Side-chain changes in a minibinder designed against Mytilus MED27

The starting design was a helical minibinder of 91 residues, modelled against MED27 from Mytilus, a subunit of the Mediator complex. The target sequence may represent only one domain of the protein. All structures and binding effects described here were computed, and none was measured.

Target sequence: MTLNLFPSTNETTVETVLNSLEKHLPDTSITVSRPNGSSCVLQITLSKTLKAVCVLRGFLIEYVNVKGYNEDFLSNDGKIDLWSKSRYKVFEKVSDLMMAGIQHYYYPQMPEITIRTFIQQWFNSYKTLFSAPCSKCGKHLQGGLPPVWRDFRTLAPLHDGCR

Starting design: MFKQLLKLIDEMEDDDLEKVDNFLKENPDKADDVRAMTKLLGMQLGMDDDDEDEADELADMLPPKERKKYEENKKDYKEVIKKMKKKLKKQ

Predicted structure:
């Protein structure tokens, strides 16, 4: 049973939710823009690890692209580049896995809770991308890659081949 | 640490990183070096490039203690990364 018990959702904006999240997440920086007026583009930085750009429609996450902390999301003309992949295979793989993951766990009846959980829990679990061993095999690297997957329920780090 | 690690890399079979990973785990006194090396390897081993300056660029992503270890042992880190990339390239 899912009910919208908040009769006016106009005051609960994406910006309000994200500002609240950023205050409680010391390793996470969130920048919001609306380059075309309707779609919301997030730039999320996970300190010393990675950056992501996310495209939202309302609270619905439609797209994510992940790059290294040392990279940017700028095209040659200085506008936001949503589409170019990371130069590093590890972040390309994280991007692909996050794209697969957001569709699996998205709960449209409670989108505010879904986006809070995505950022606060799942996205933030990647702060250990380069430090945590795989929960299945116990190794840091498999095929030259760290554990690029996080289980949505347990947040356990896993290699792509170990999930 | 680095001479032993280079020797382990020479003795590795193809895509078996177990010996390198076990060596890194068994040296907890060098935790900052282990974390720096794991991060630098994890970002660079999946790449096809041969840019020797890449590790210097990536060092900016390291926390201060790990970055200090990299700067103190820069040649050794780069040699390990280069040898690992070469070893895995044939797979």
């Amino acid at each position: 049973m899912t009910l919208n018990l908040f009769p006016s959702t106009n005051e609960t904006t994406v910006e309000t939710v994200l500002n609240s999240l950023e205050k409680h997440l010391p390793d996470t920086s969130i920048t919001v823009s609306r380059p075309n007026g309707s779609s919301c583009v997030l730039q999320i930085t996970l300190s010393k690890t990675l950056k992501a750009v996310c495209v939202l429609r309302g609270f619905l996450i439609e797209y994510v692209n992940v790059k290294g902390y040392n990279e940017d999301f700028l095209s040659n003309d200085g506008k936001i580049d949503l589409w170019s992949k990371s130069r590093y295979k590890v972040f390309e793989k994280v991007s692909d896995l996050m794209m697969a993951g957001i569709q699996h766990y998205y709960y449209p009846q409670m989108p505010e809770i879904t986006i809070r959980t995505f950022i606060q829990q799942w996205f933030n679990s990647y702060k250990t991308l380069f430090s945590a061993p795989c929960s299945k095999c116990g190794k840091h690297l498999q095929g030259g890659l760290p554990p690029v997957w996080r289980d949505f329920r347990t947040l356990a780090p896993l290699h792509d081949g170990c999930r | 640490m680095f001479k032993q690690l280079l020797k382990l890399i020479d003795e590795m079979e193809d895509d078996d990183l177990e010996k390198v990973d076990n060596f890194l785990k068994e040296n907890p006194d060098k935790a900052d070096d282990v974390r720096a090396m794991t991060k630098l390897l994890g970002m660079q081993l999946g790449m096809d490039d041969d840019d020797e300056d890449e590790a210097d660029e990536l060092a900016d992503m390291l926390p201060p203690k790990e970055r200090k270890k990299y700067e103190e042992n820069k040649k050794d880190y780069k040699e390990v990364i280069k040898k690992m990339k070469k070893k895995l390239k044939k797979q």

The binder lay across a site made mostly of loops. On its second helix, Glu18 and Asp21 met target Lys139 and His140. On the third, Thr38 and Leu41 rested against target His140 and Leu141, Lys39 against Phe130, and Met43 against the aromatic group of Tyr88, Phe91 and Phe130. The fourth helix reached target Arg87, Tyr88, Tyr69 and Asn70. A script chose the swaps, and each mutant was built from and compared with the baseline, the best design up to that point.

The first mutant combined E54L and D60G and was predicted to weaken binding. Binder Glu54 had formed a salt bridge with target Arg87 and a hydrogen bond to Tyr88, neither of which a leucine side chain can make. Asp60 had only grazed target Lys48, but glycine could have loosened its helix. The mutant had no reliable pose, so these explanations remained inferences.

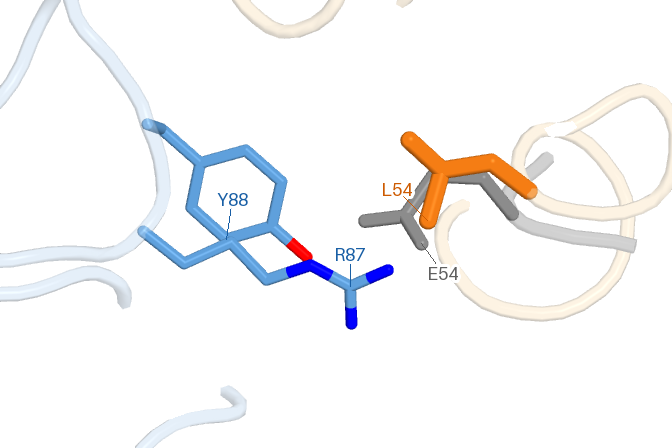
E54L beside target Arg87 and Tyr88, with the old side chain in gray, the new one in orange and target residues in blue. Each close-up shows one of several predicted models, with close polar atoms joined by dashes; the text follows the consensus of the predictions, so the two can differ.

With E18N and L88M, the modelled interaction got stronger, and this mutant became the baseline. Binder Glu18 had been salt-bridged to target Lys139, which the neutral Asn18 hardly reached. Binder Met88 brushed target Gly143 and Gly144, where leucine had made no lasting contact. These changes did not readily explain the gain, but they suggested that the salt bridge was dispensable.

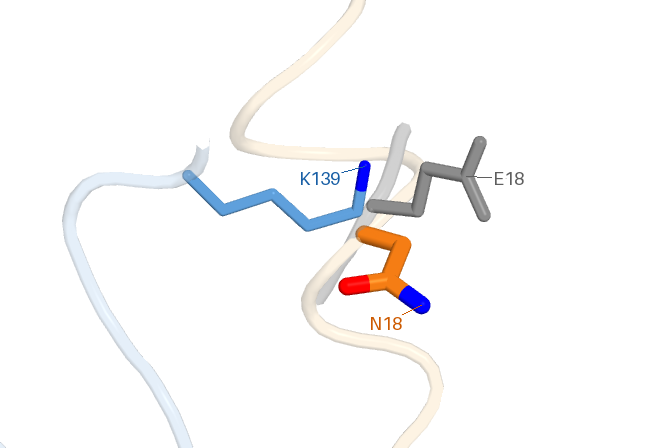
E18N shown with target Lys139.

The pair L45R and E57D was far inferior by the score and could not be placed with confidence. Binder Leu45 had lain against target Gly144, and Glu57 had hydrogen-bonded to target Asn70. Arginine brought a long, charged chain to a nonpolar contact, while the shorter aspartate may have fallen short of its partner. Either could have been responsible.

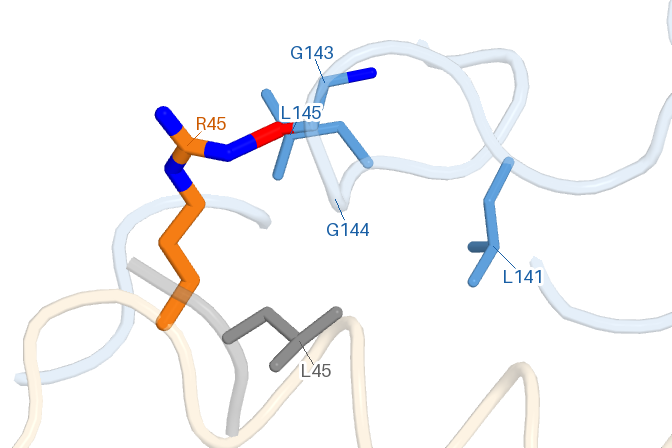
L45R near target Leu141, Gly143, Gly144 and Leu145.

On its own, T38N was predicted to weaken binding greatly. Binder Thr38 had packed against target His140, with Phe130 and Leu141 nearby, and the mutant yielded no dependable pose. Asparagine replaces a compact hydroxyl and methyl with a longer, polar amide, which probably fitted poorly among these side chains.

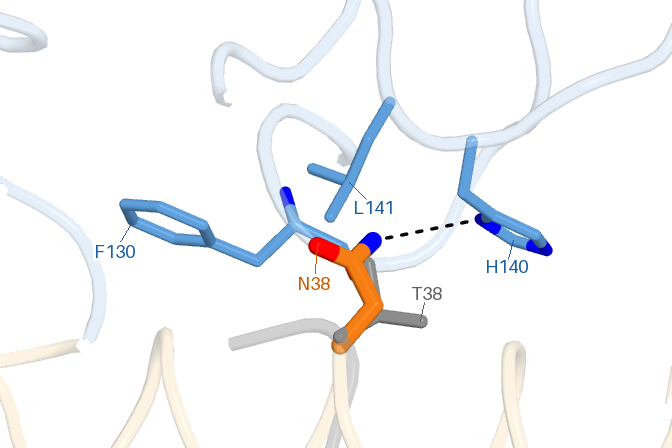
T38N among target Phe130, His140 and Leu141.

The swaps K39F and Q44L made the modelled interaction much stronger, and both were carried forward. Binder Lys39 had touched target Phe130 and hydrogen-bonded to the backbone of Lys48. Phe39 gave up that bond but kept the packing, plausibly offering the target's ring a better, aromatic partner. Position 44 made no steady contact as either residue, though leucine might have stabilized the helix, so the credit could not be divided. The gain came despite the loss of binder Leu45's packing on target Gly144 and Glu57's bond to target Asn70.

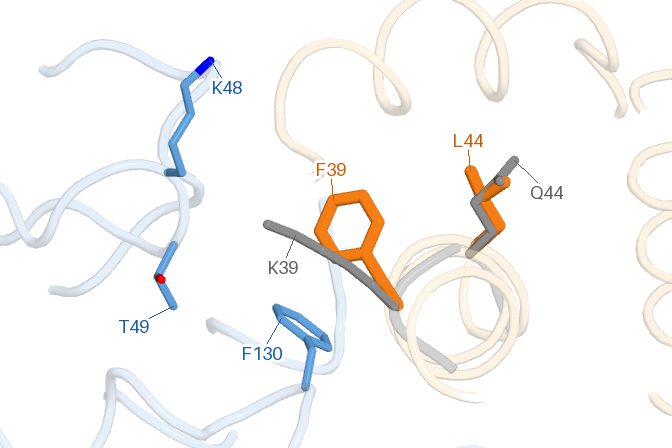
K39F and Q44L with target Lys48, Thr49 and Phe130.

A mutant bearing N18W and M43V was far inferior by the score. Binder Trp18 packed against target Lys139 more fully than asparagine had, but Val43 kept only Tyr88 and Phe130 of methionine's aromatic partners, losing Phe91. Valine was probably too short to fill this site. The tryptophan could also have contributed, since the hydrogen bonds of binder Asp21, Asn22 and Lys25 to the target were rearranged.

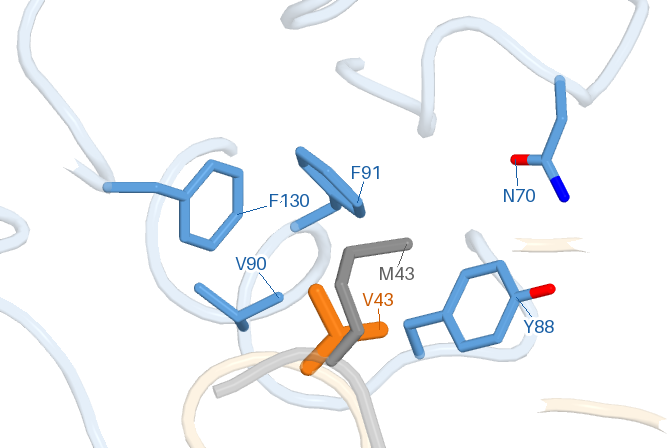
M43V with target Asn70, Tyr88, Val90, Phe91 and Phe130.

The single swap P28A was predicted to strengthen binding and joined the baseline. Neither residue made steady contact with the target from this binder loop, although binder Asp21 gained packing against target Gln142. Releasing proline's backbone constraint may have let the neighbouring helices settle differently, but the contacts gave no direct explanation.

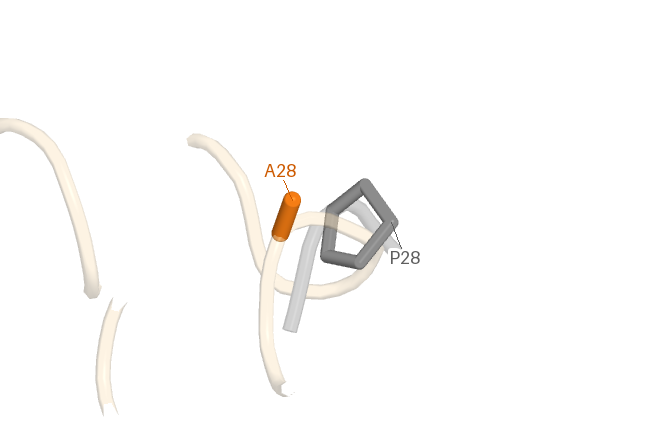
P28A, with no target residue close enough to be drawn.

When L24H and D60E were introduced, the modelled interaction became much weaker. Binder Leu24 had made a hydrophobic contact with target Leu141 that the more polar histidine did not keep. Glu60 lost the backbone hydrogen bond that Asp60 had made with target Lys48. Binder Asp21 also left target Gln142 and Gly143 for Lys139, so the disturbance was spread over both ends of the interface.

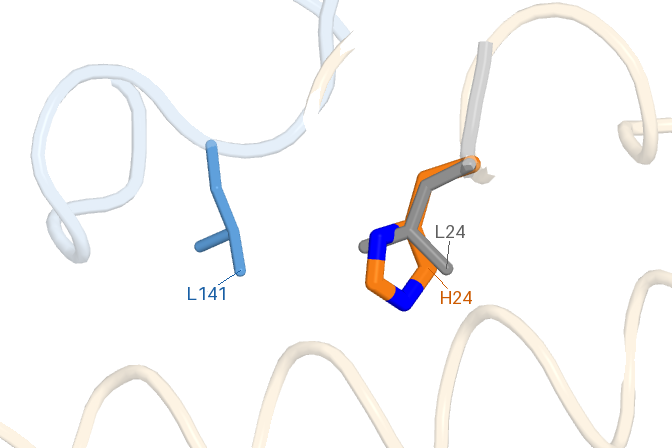
L24H next to target Leu141.

T38D gave a mutant that was inferior by the score. In this baseline, binder Thr38 touched target Phe130, His140 and Leu141, whereas aspartate retained only His140. Binder Leu24, Val34 and Arg35 lost their packing too. A carboxylate is costly to bury beside nonpolar groups, and as with asparagine, a larger and more polar side chain seemed ill suited here.

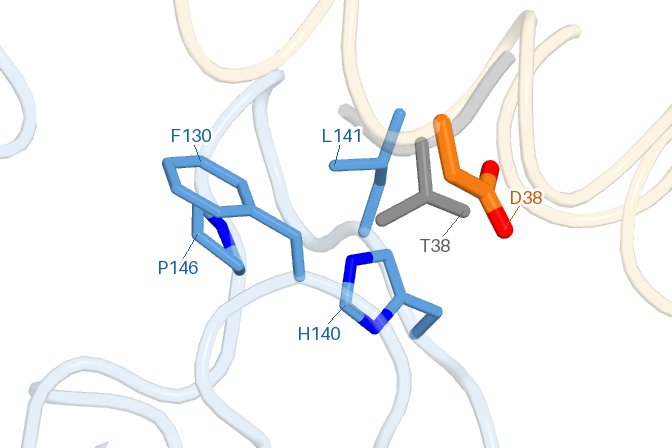
T38D with target Phe130, His140, Leu141 and Pro146.

Predicted binding weakened with K25W. Binder Lys25 had lain along target Gly138 and Lys139 and hydrogen-bonded to the backbone of Cys137. Tryptophan kept the packing and bonded to the Gly138 backbone instead. However, binder Asp21, Leu24 and Val34 lost packing on target Gln142, Leu141 and His140, respectively, suggesting that the bulky ring had shifted the binder along this loop. A new contact between binder Met61 and target Thr49 did not make up the difference.

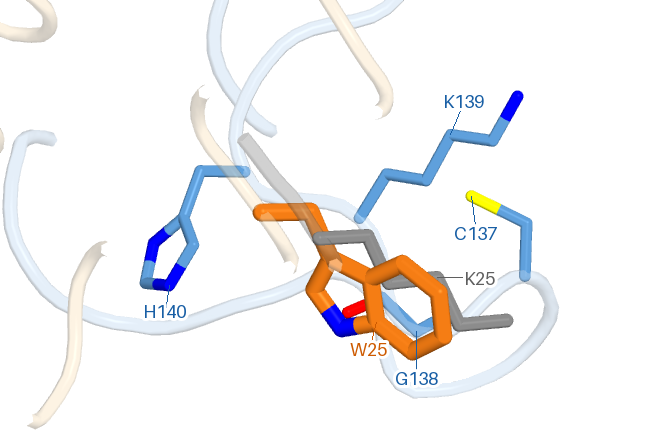
K25W beside target Cys137, Gly138, Lys139 and His140.

M61L left the modelled interaction essentially unchanged, and the baseline was retained. Like methionine, binder Leu61 packed against target Tyr69 and Asn70, so either hydrophobic side chain appeared adequate. The backbone hydrogen bond between binder Asp60 and target Lys48 disappeared at little apparent cost.

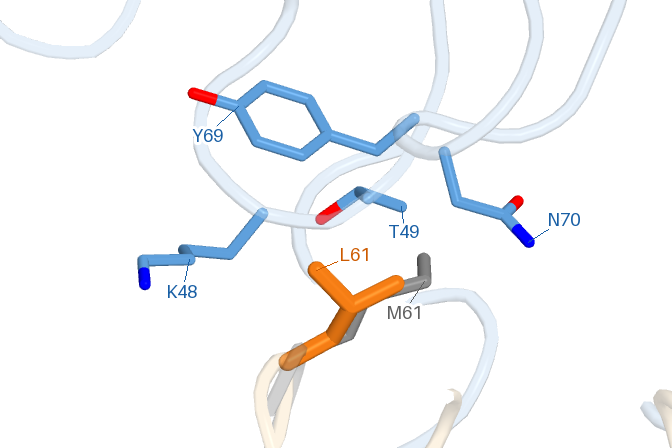
M61L with target Lys48, Thr49, Tyr69 and Asn70.

Together, R35K and F39V were predicted to weaken binding sharply. Binder Arg35 had packed against target Ser131, while Lys35 merely skimmed Phe130. Val39 still touched target Phe130, but a small branched side chain offers much less surface than a ring. Both swaps plausibly thinned the packing on this part of the target.

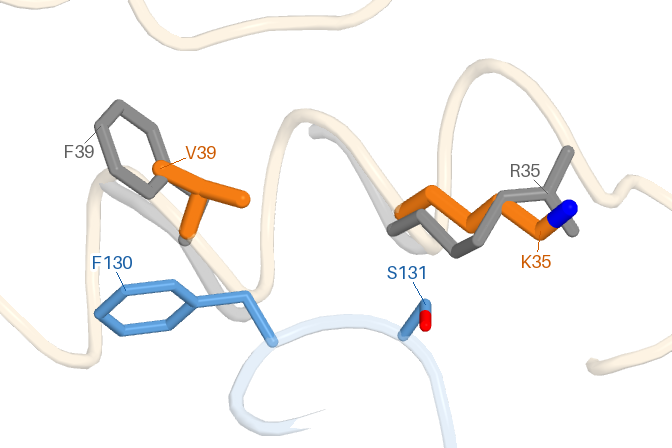
R35K and F39V facing target Phe130 and Ser131.

The mutant with T38S and F39Y was about level with the baseline by the score and was not adopted. Binder Ser38 held target His140 and Leu141 but, lacking threonine's methyl, lost Phe130. Tyr39 packed against that ring as phenylalanine had, and binder Asp60 again lost its bond to target Lys48. The result was consistent with a need for a small residue at 38 and an aromatic one at 39, although the swaps could have offset each other.

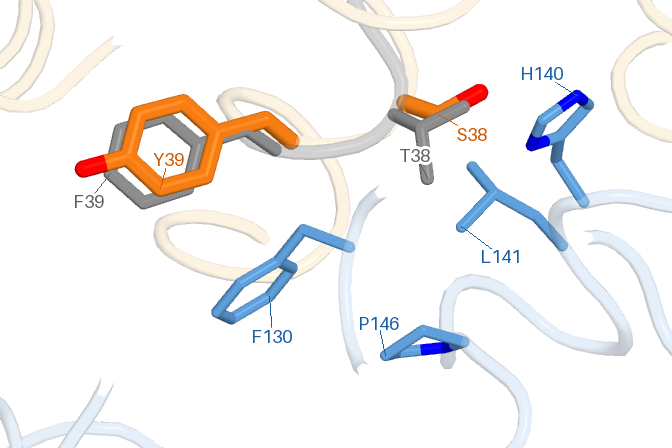
T38S and F39Y with target Phe130, His140, Leu141 and Pro146.

D21H with F39T made the modelled interaction far weaker, leaving no trustworthy pose. Binder Asp21 had packed against target Leu141 and Gln142 and hydrogen-bonded to the Gly143 backbone, an arrangement that a bulkier imidazole might not reproduce. Thr39 removed the aromatic partner of target Phe130. The effects of the two swaps could not be separated.

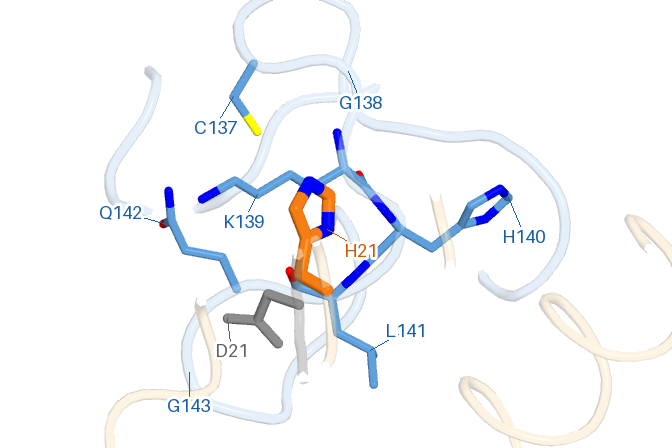
D21H, laid onto the earlier design's pose, with the target loop from Cys137 to Gly143.

Combining D21N and L45N produced no appreciable change in predicted binding, so the baseline stood. Binder Asn21 exchanged the contacts with target Gln142 and Gly143 for packing on Lys139 and a hydrogen bond to the Leu141 backbone. Leu45 had only brushed target Lys89 and Gly144, whereas Asn45 packed on Lys89 and bonded to it backbone to backbone. Nearby, binder Asn22 and Lys25 lost their hydrogen bonds, Asn18 gained one to target Lys139, and Leu24 moved from target Leu141 to His140.

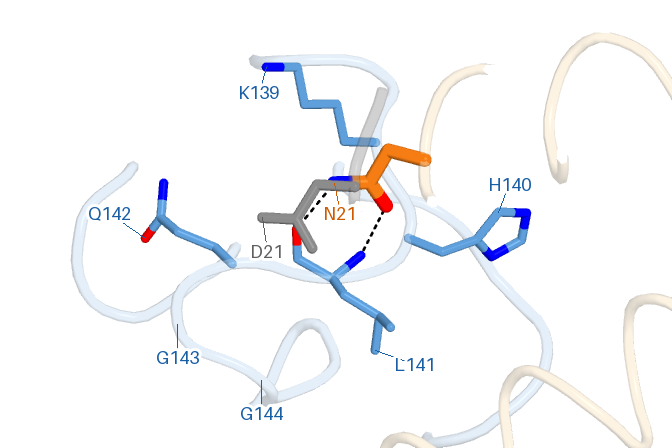
D21N with the target loop from Lys139 to Gly144.

D21N alone was far inferior by the score. Binder Asn21 bonded to the backbone of target His140 and Leu141 instead of Gly143, and the baseline contacts of binder Asn22, Leu24 and Lys25 were again lost. Turning a carboxylate into an amide adds a hydrogen-bond donor, which may have drawn the helix into a poorer alignment. The comparison implied that L45N had compensated in the preceding mutant, perhaps through target Lys89, though it was never tested with Asp21.

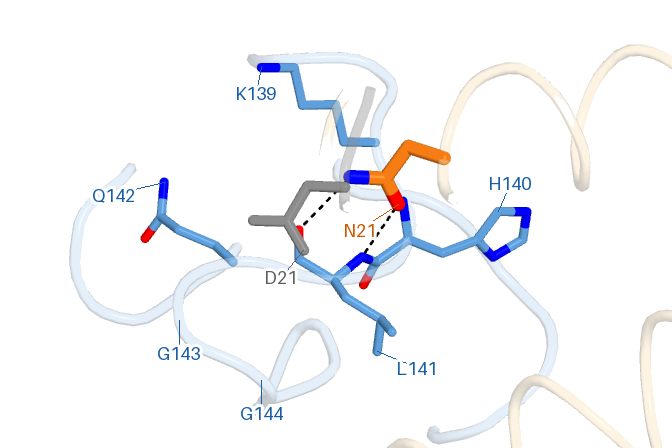
D21N as a single swap, with target Lys139 through Gly144.

The combination of F39I and L45Q was predicted to weaken binding severely, and its pose was uncertain. Binder Phe39 had packed against target Phe130, and Leu45 had made only glancing contact with target Lys89 and Gly144. Loss of the ring seemed the likelier cause, echoing the valine and threonine mutants, but glutamine could not be ruled out.

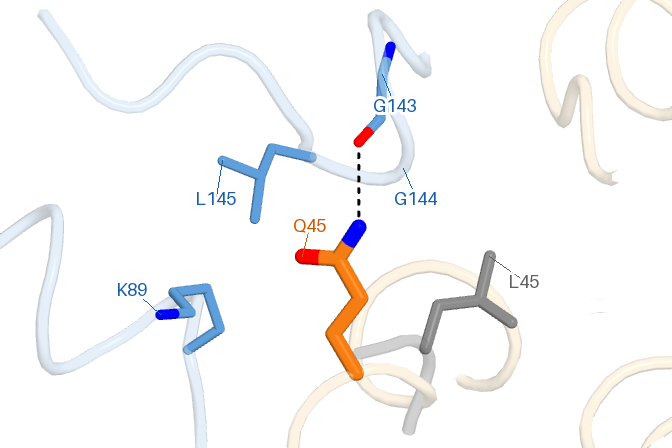
L45Q near target Lys89, Gly143, Gly144 and Leu145.

The best design overall therefore carried E18N, P28A, K39F, Q44L and L88M. It was far superior to the starting design by the score, and its interface was modelled with confidence.

Final design: MFKQLLKLIDEMEDDDLNKVDNFLKENADKADDVRAMTFLLGMLLGMDDDDEDEADELADMLPPKERKKYEENKKDYKEVIKKMKKKMKKQ

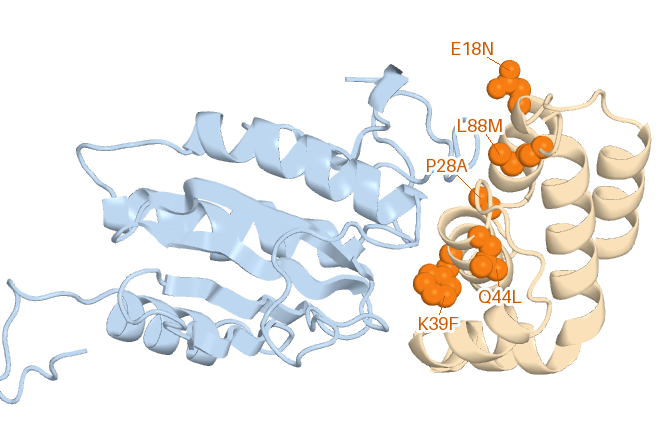
The final complex, with the target in pale blue, the binder in pale orange and side chains that differ from the start as orange spheres.

The predictions favored a binder that covered the target's aromatic group with large, nonpolar side chains. Binder Met43 spanned target Tyr88, Phe91 and Phe130, while phenylalanine at 39, with tyrosine a plausible alternative, met Phe130. Every mutant with valine, threonine or isoleucine at 39, or valine at 43, fared much worse, although each carried a second swap. Position 38 appeared to need a small, neutral residue, threonine or perhaps serine, rather than asparagine or aspartate.

Along the target loop from Cys137 to Gly143, the predictions favored binder Asp21 and Lys25 for their hydrogen bonds to the backbone, with Leu24 and Leu41 against target Leu141. Tryptophan at 25 and an uncompensated asparagine at 21 were disfavored, even though both made new bonds. At the other end, binder Asp49 and Glu54 paired with target Arg87, making acidic side chains the preferred choice there, and position 61 accepted methionine or leucine. Away from the contacts, alanine was favored over proline at 28. Overall, the modelled target rewarded close nonpolar packing beside well-aligned polar contacts, and the changes to avoid were those that crowded position 38, shrank the aromatic contact or shifted the binder along that loop.